# Side-chain replacements in a minibinder against a Streptomyces DUF7848 protein

The starting design was an 83-residue helical minibinder that lay against a helix of a DUF7848 domain-containing protein from Streptomyces, reaching onto the neighbouring loop and strand. All structures and effects described here were computed by structure prediction, not measured, and real binding may differ.

Target sequence: MTRSAMRFTRWKITSVKVPGNPLVTHELHCAACTKSSGPCAEIGTALDWAMRHSGANPDHTGYREIAHRHWKTSPEGPITP

Starting binder sequence: GLKDKMSKKEMQEIAEEAANKMAKKVKKMGGMSAKEVMKNGAIAAEMYKEFKKVLKKHGFKISRDALTAFLLFRKLFRKLLAS

Backbone model:
Amino acid sequence: MTRSAMRFTRWKITSVKVPGNPLVTHELHCAACTKSSGPCAEIGTALDWAMRHSGANPDHTGYREIAHRHWKTSPEGPITP
Amino acid sequence: GLKDKMSKKEMQEIAEEAANKMAKKVKKMGGMSAKEVMKNGAIAAEMYKEFKKVLKKHGFKISRDALTAFLLFRKLFRKLLAS
Repeated sequence: MTRSAMRFTRWKITSVKVPGNPLVTHELHCAACTKSSGPCAEIGTALDWAMRHSGANPDHTGYREIAHRHWKTSPEGPITP
Repeated sequence: GLKDKMSKKEMQEIAEEAANKMAKKVKKMGGMSAKEVMKNGAIAAEMYKEFKKVLKKHGFKISRDALTAFLLFRKLFRKLLAS
């Protein structure tokens, strides 16, 4: 049935630094309410917020971590040896 | 510099030290139930301040492991108030 080889483009994905932004930002979001640390350049800043938040809200002990990174795709060429 | 990884034993030791120090501070104040203590904003601020002191004393920075130790500290502190 199929008799011709298909040509496929090789793609790559690379992490990119956006000017004026850190390479990665971190956020911690409380699982019990709508509050979050907001984006932080360092995980320690987000963790500091979470500890303060749990201190002020003793029953808020669960957190969701989100990391934001920028990626770019680009073609490399056909997939052939 | 400061370390970010903590063993389970180190987490326990730091949490216990911080909890004992805070329990002494609060018991000197008097006049509050354990429930009132745990909901007091000024005490919550002092708890975090004390925890950071103990963490730094032992050579650790704020990390994911430190968050775990902090939550353990709060649990132990509550138990000490109830006893």

From the binder's third helix, Ala44 rested against target Gly55, Phe51 against target Met51, and Tyr48 across target Asp48, Met51 and Arg52. Binder Lys52 lay near the like-charged target Arg52, and Ile62, in the following loop, met target Leu47. From the fourth helix, Arg64 formed a salt bridge with target Glu65, while Leu67, Phe70, Leu71 and Arg74 covered a stretch running from target Leu47 to Thr61.

Each variant was compared with its parent, the best design up to that point. Replacements always refer to the binder.

## Ala45Glu

Carrying Ala45Glu, the binder was essentially unchanged from the parent in predicted binding. Ala45, in the third helix, had no consistent contact with the target, whereas the longer, acidic glutamate formed a salt bridge with target Arg52. Exposed charge pairs compete with water and can yield little net benefit, but the contacts alone did not explain the absence of a gain. The starting design remained the parent.

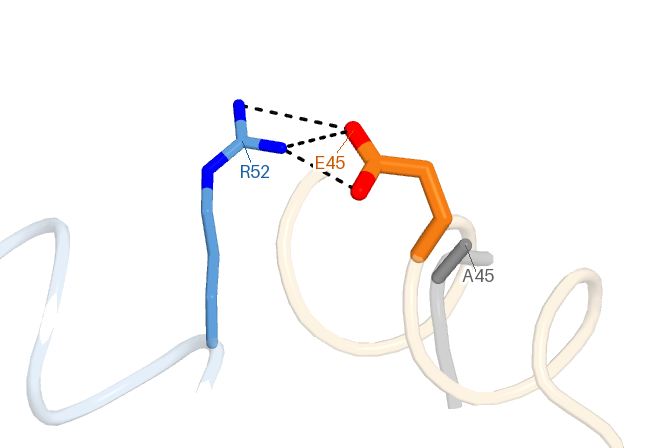
Ala45Glu beside target Arg52, with the old side chain in gray, the new one in orange and target residues in blue, as in all close-ups. Each close-up shows one of several predicted models, with close polar atoms joined by dashes; the description keeps to bonds found in a majority of the models.

## Tyr48Phe, Ile62Thr and Phe70Tyr

With Tyr48Phe, Ile62Thr and Phe70Tyr, the binder's predicted hold on the target tightened greatly. In the third helix, Phe48 lost the tyrosine's hydrogen bond to target Asp48 but still covered target Asp48, Met51 and Arg52. In the loop, Thr62 kept the contact with target Leu47 and added one with Gly44. In the fourth helix, Tyr70 stayed against target Met51 and also formed a hydrogen bond to its backbone.

Binder Lys52, though not replaced, exchanged its proximity to target Arg52 for a salt bridge with target Asp48. Removing the hydroxyl at position 48 may have freed that aspartate, turning a repulsion into an attraction. No single replacement could be credited, and all three were carried forward in the new parent.

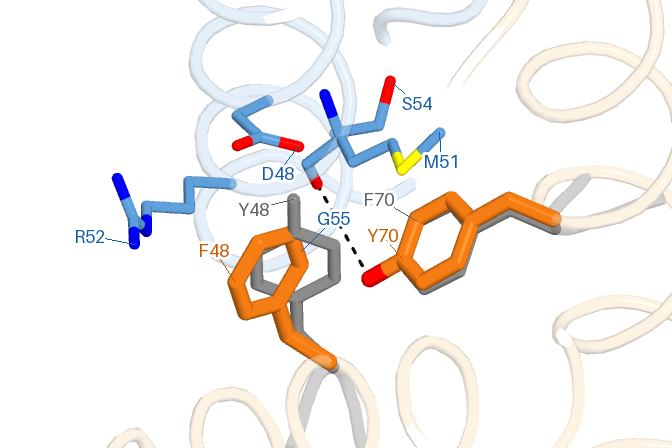
Tyr48Phe and Phe70Tyr with target Asp48, Met51, Arg52, Ser54 and Gly55.

## Ala44His, Arg64Ile and Ala66Val

With Ala44His, Arg64Ile and Ala66Val, predicted binding came out far weaker than for the parent. The variant could not be placed reliably on the target, so its own contacts were unknown. In the parent, Ala44 had sat against target Gly55, Arg64 had touched target Ile43 and paired with Glu65, and Ala66 had only grazed target Met51. Isoleucine cannot form that salt bridge, and the other replacements added bulk near the target helix. Any of these might have contributed, and none was kept.

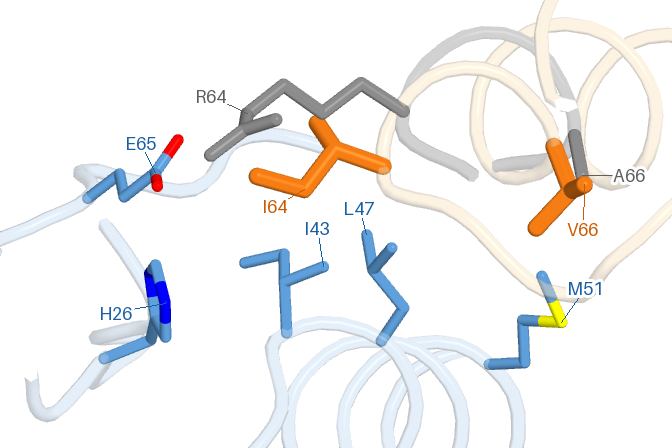
Arg64Ile and Ala66Val, laid onto the parent's pose, with target His26, Ile43, Leu47, Met51 and Glu65.

## Ala44Gln

What Ala44Gln produced was weaker predicted binding. Like the alanine, the longer, polar glutamine lay against target Gly55, and it found no hydrogen-bond partner. Elsewhere, binder Arg64 came into closer contact with target Glu65, and binder Arg74 left target Gly55 while gaining a hydrogen bond to the backbone of Ser54. The shift suggested that positions 44 and 74 influence each other around this glycine, although the contacts did not clearly account for the loss. The parent was retained.

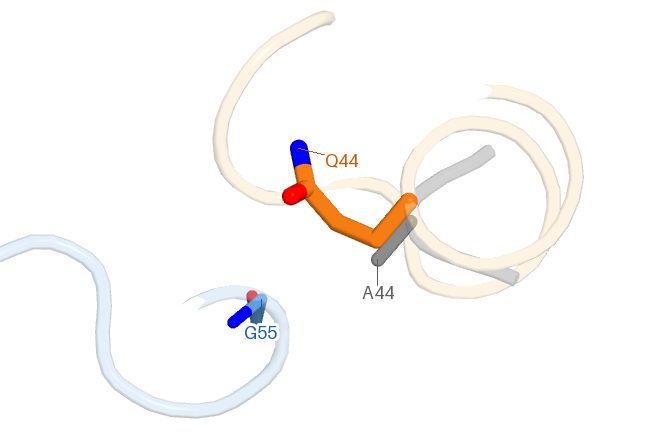
Ala44Gln beside target Gly55.

## Arg64Tyr and Arg78Lys

Carrying Arg64Tyr and Arg78Lys, the binder was predicted to be severely impaired relative to the parent, and its position on the target became uncertain. Both sites lay in the fourth helix. Tyrosine offered no positive charge to target Glu65, while lysine preserved the charge of a residue that had only brushed target Pro58. Position 64 was thus the likelier cause, though the two were not separated here. Both replacements were discarded.

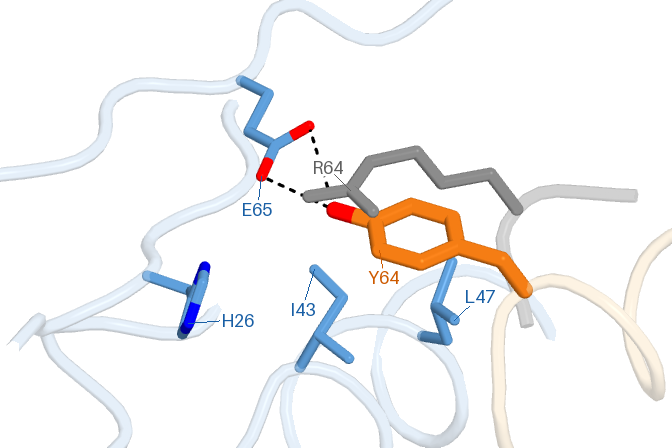
Arg64Tyr with target His26, Ile43, Leu47 and Glu65.

## Arg64Val

With Arg64Val, the modelled hold on the target loosened sharply, and no dependable binding arrangement emerged. This variant isolated position 64. Arginine had supplied both a long aliphatic stem against target Ile43 and a charged tip for target Glu65. Valine is short, neutral and less favourable in a helix, so losses of reach, charge and local stability were all plausible. The parent kept Arg64.

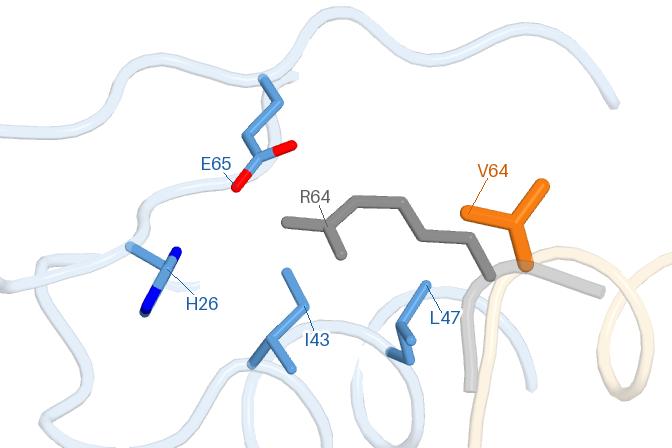
Arg64Val with target His26, Ile43, Leu47 and Glu65.

## Ser63Met

With Ser63Met, computed binding came out much weaker than for the parent, without a well-defined complex. Ser63 had made only marginal contact with target Leu47, so its contacts did not explain the outcome. It lay in the loop immediately before the fourth helix, where serine often caps a helix by hydrogen bonding to the backbone. Methionine may have removed such support or crowded the target surface. It was not adopted.

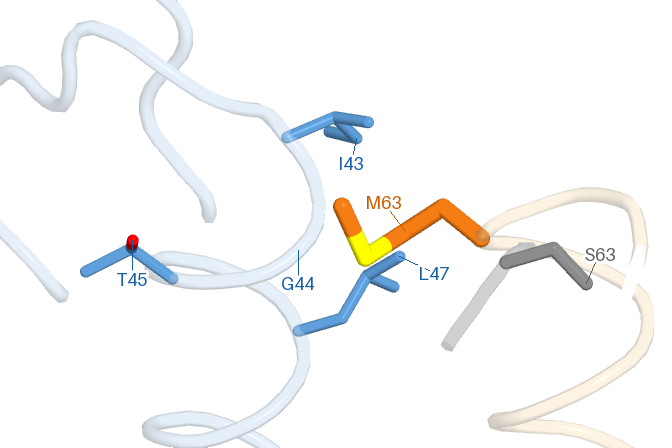
Ser63Met, laid onto the parent's pose, with target Ile43, Gly44, Thr45 and Leu47.

## Phe48Arg, Ser63Asp and Arg78His

What Phe48Arg, Ser63Asp and Arg78His produced was far weaker predicted binding, with no trustworthy placement of the binder. Phe48 had spread its ring over target Asp48, Met51 and Arg52. An arginine there might pair with the aspartate, but it would give up the aromatic surface and bring positive charge near target Arg52. Ser63 and Arg78 had been at the margins, near target Leu47 and Pro58 respectively. The loss could not be apportioned, and the parent stood.

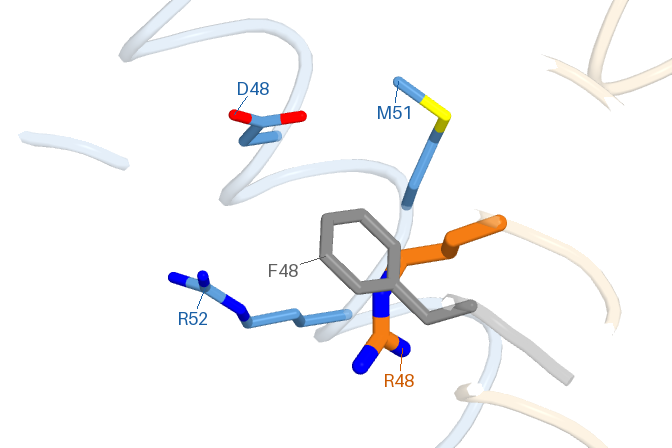
Phe48Arg with target Asp48, Met51 and Arg52.

## Ser63Met and Tyr70Phe

Carrying Ser63Met and Tyr70Phe, the binder fell far below the parent in predicted binding and could not be docked with any certainty. Phenylalanine lacks the hydroxyl that had bonded to the backbone of target Met51. However, Ser63Met had caused a large loss on its own, and Phe70 had been compatible with the starting complex, so this variant did not establish the hydroxyl's value. Neither replacement was kept.

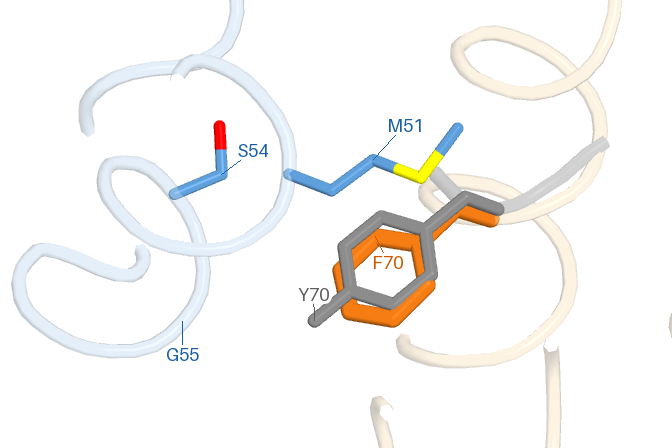
Tyr70Phe, laid onto the parent's pose, with target Met51, Ser54 and Gly55.

## Thr62Gln

With Thr62Gln, the predicted hold on the target loosened greatly, leaving the binder's position unresolved. Thr62 had fitted against target Gly44 and Leu47. Threonine and the original isoleucine both branch close to the backbone and present nonpolar surface at short range. The longer, flexible glutamine, with its polar end, probably suited this close approach poorly. Threonine was retained.

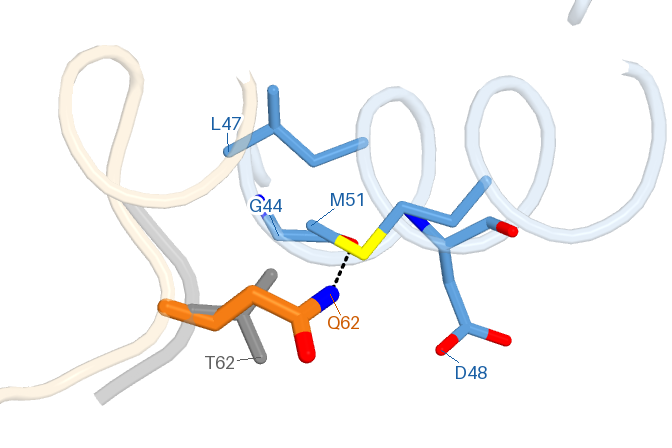
Thr62Gln with target Gly44, Leu47, Asp48 and Met51.

## Ser63Glu, Arg64His and Leu71Thr

With Ser63Glu, Arg64His and Leu71Thr, predicted binding came out far weaker than for the parent, and no credible complex was obtained. Glutamate displaced the loop serine near target Leu47, the shorter and mostly neutral histidine replaced the partner of target Glu65, and threonine shortened the fourth-helix side chain that had met target Thr61. The result agreed with earlier losses at positions 63 and 64 but said little about position 71 itself. The parent was unchanged.

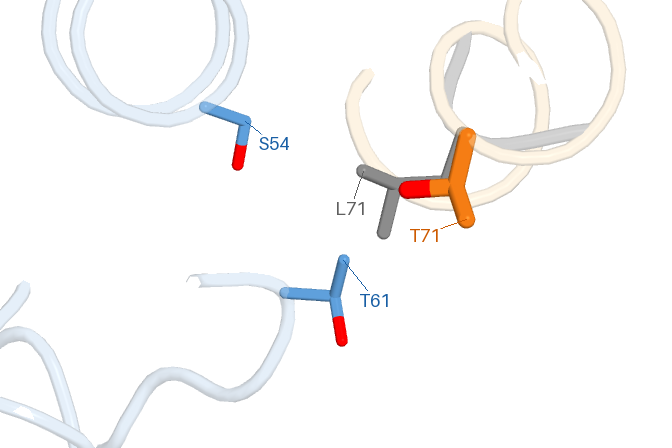
Leu71Thr, laid onto the parent's pose, with target Ser54 and Thr61.

## Lys52Ala and Leu67Ala

What Lys52Ala and Leu67Ala produced was a large drop in predicted binding, and the binder's orientation became unclear. Lys52, in the third helix, had paired with target Asp48. Leu67, in the fourth, had nestled among target Leu47, Ala50 and Met51. Alanine could supply neither the charge nor the hydrophobic bulk, and either removal might have been responsible. Both original residues were kept.

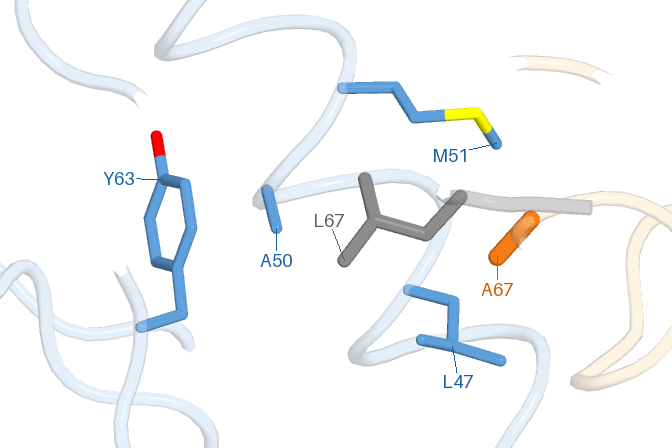
Leu67Ala with target Leu47, Ala50, Met51 and Tyr63.

## Met38Ile and Tyr70Val

Carrying Met38Ile and Tyr70Val, the binder was heavily impaired in modelled binding, with no reliable fit to the target. Met38, in the second helix, had only skimmed target Pro58. Valine at position 70 removed both the ring that lay against target Met51 and the hydroxyl that bonded to its backbone. This seemed the greater disturbance, although an effect of Met38Ile on the binder's fold could not be excluded. The variant was set aside.

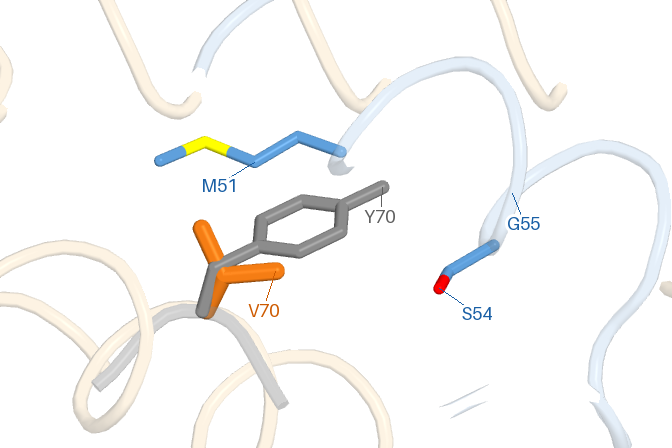
Tyr70Val with target Met51, Ser54 and Gly55.

## Ala45Glu with Phe48, Thr62 and Tyr70

With Ala45Glu, introduced this time into the parent bearing Phe48, Thr62 and Tyr70, the predicted hold on the target tightened greatly. As before, a residue without a consistent contact gave way to a salt bridge with target Arg52. The same bridge had made little difference in the starting design, so its value evidently depended on its surroundings. With binder Lys52 now engaged by target Asp48, the glutamate may have completed a better-ordered arrangement of complementary charges. This variant became the parent.

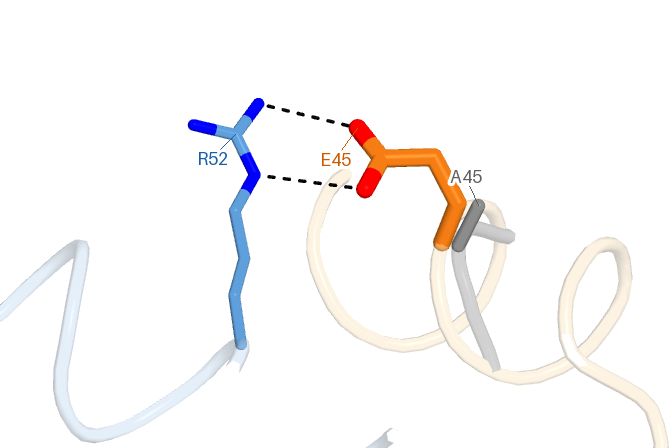
Ala45Glu beside target Arg52.

## Ala44His and Leu71Gln

With Ala44His and Leu71Gln, predicted binding came out far weaker than for the parent. His44 remained against target Gly55 and gained a hydrogen bond to its backbone, while Gln71 remained against target Thr61 and gained one to Ser54. The contacts therefore gave no evident reason for the loss. Shedding water from the new polar groups may have cost more than the bonds returned, or histidine may have crowded the site. Neither replacement was carried forward.

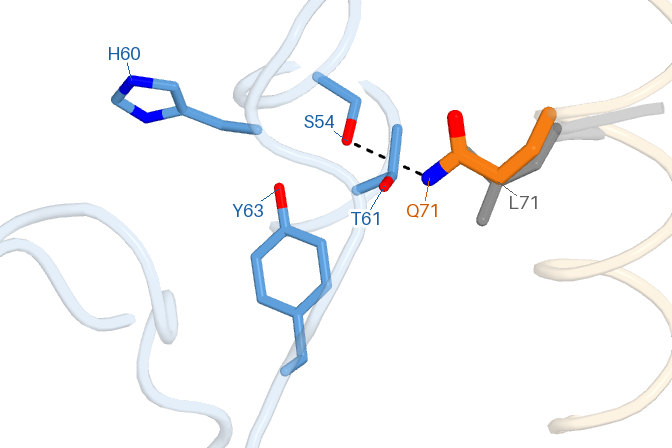
Leu71Gln with target Ser54, His60, Thr61 and Tyr63.

## Ala44Gln and Arg74Leu

What Ala44Gln and Arg74Leu produced was tighter predicted binding. Gln44 extended the alanine's contact with target Gly55 to include Ala56. In the fourth helix, Leu74 covered target Ser54 as well as the Gly55 that arginine had touched. Binder Arg78 settled against target Pro58, while Thr62 lost its contact with target Gly44 and Tyr70 its hydrogen bond to the target Met51 backbone.

Ala44Gln alone had been unfavourable in an earlier parent. The shorter, neutral leucine may have accommodated the glutamine or suited the end of the target helix in its own right, but it was never examined alone, and Glu45 was now present too. Both replacements were kept.

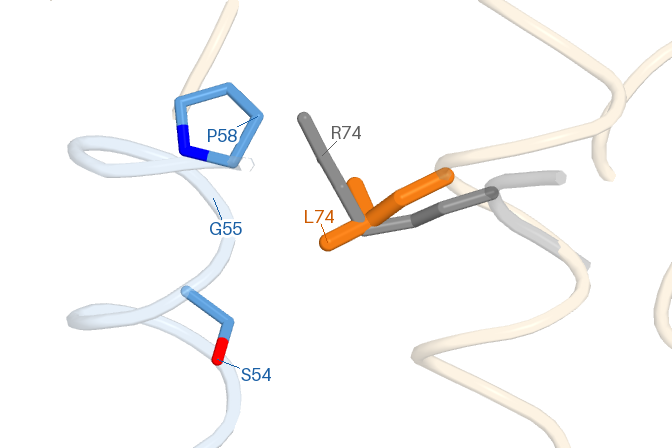
Arg74Leu with target Ser54, Gly55 and Pro58.

## The resulting design and the target's preferences

The best design overall carried Ala44Gln, Ala45Glu, Tyr48Phe, Ile62Thr, Phe70Tyr and Arg74Leu. It was predicted to bind far better than the starting design, through a confidently modelled interface.

Final binder sequence: GLKDKMSKKEMQEIAEEAANKMAKKVKKMGGMSAKEVMKNGAIQEEMFKEFKKVLKKHGFKTSRDALTAYLLFLKLFRKLLAS

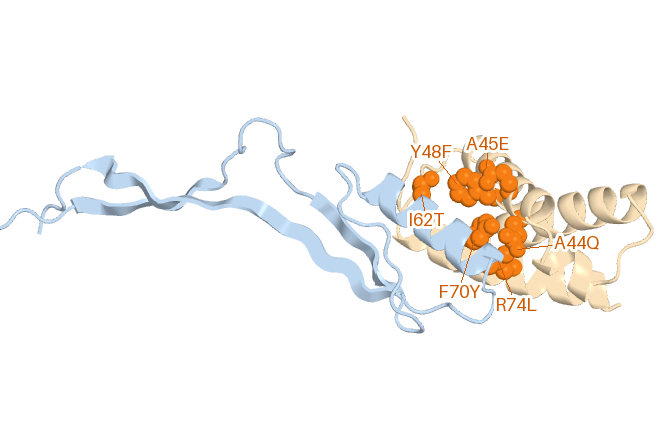
The whole final complex, with the target in pale blue, the binder in pale orange and the side chains that differ from the start as orange spheres.

The predictions favoured a hydrophobic centre, with binder Phe48, Phe51, Leu67 and Tyr70 surrounding target Met51 and Leu67 also reaching target Leu47 and Ala50. Around it they favoured matched charges: binder Arg64 with target Glu65, Lys52 with target Asp48 and, once the neighbouring residues suited it, Glu45 with target Arg52. Binder Arg78 also paired with target Asp59 in the final complex, although that bridge was not examined separately.

The binder's loop fared best with compact residues, Thr62 against target Leu47 and Ser63 beside it. Toward the other end of the site, the favoured design placed Leu71 against target Thr61, Met38 against target Pro58, and Gln44 together with Leu74 over target Ser54, Gly55 and Ala56.

The predictions argued most directly against replacing Arg64 with a neutral residue or putting long side chains at positions 62 and 63. Less directly, since the replacements came in groups, they argued against shrinking Leu67 or Tyr70, placing charge at position 48, or introducing histidine at 44 or a polar residue at 71. Additional hydrogen bonds did not by themselves signal better predicted binding.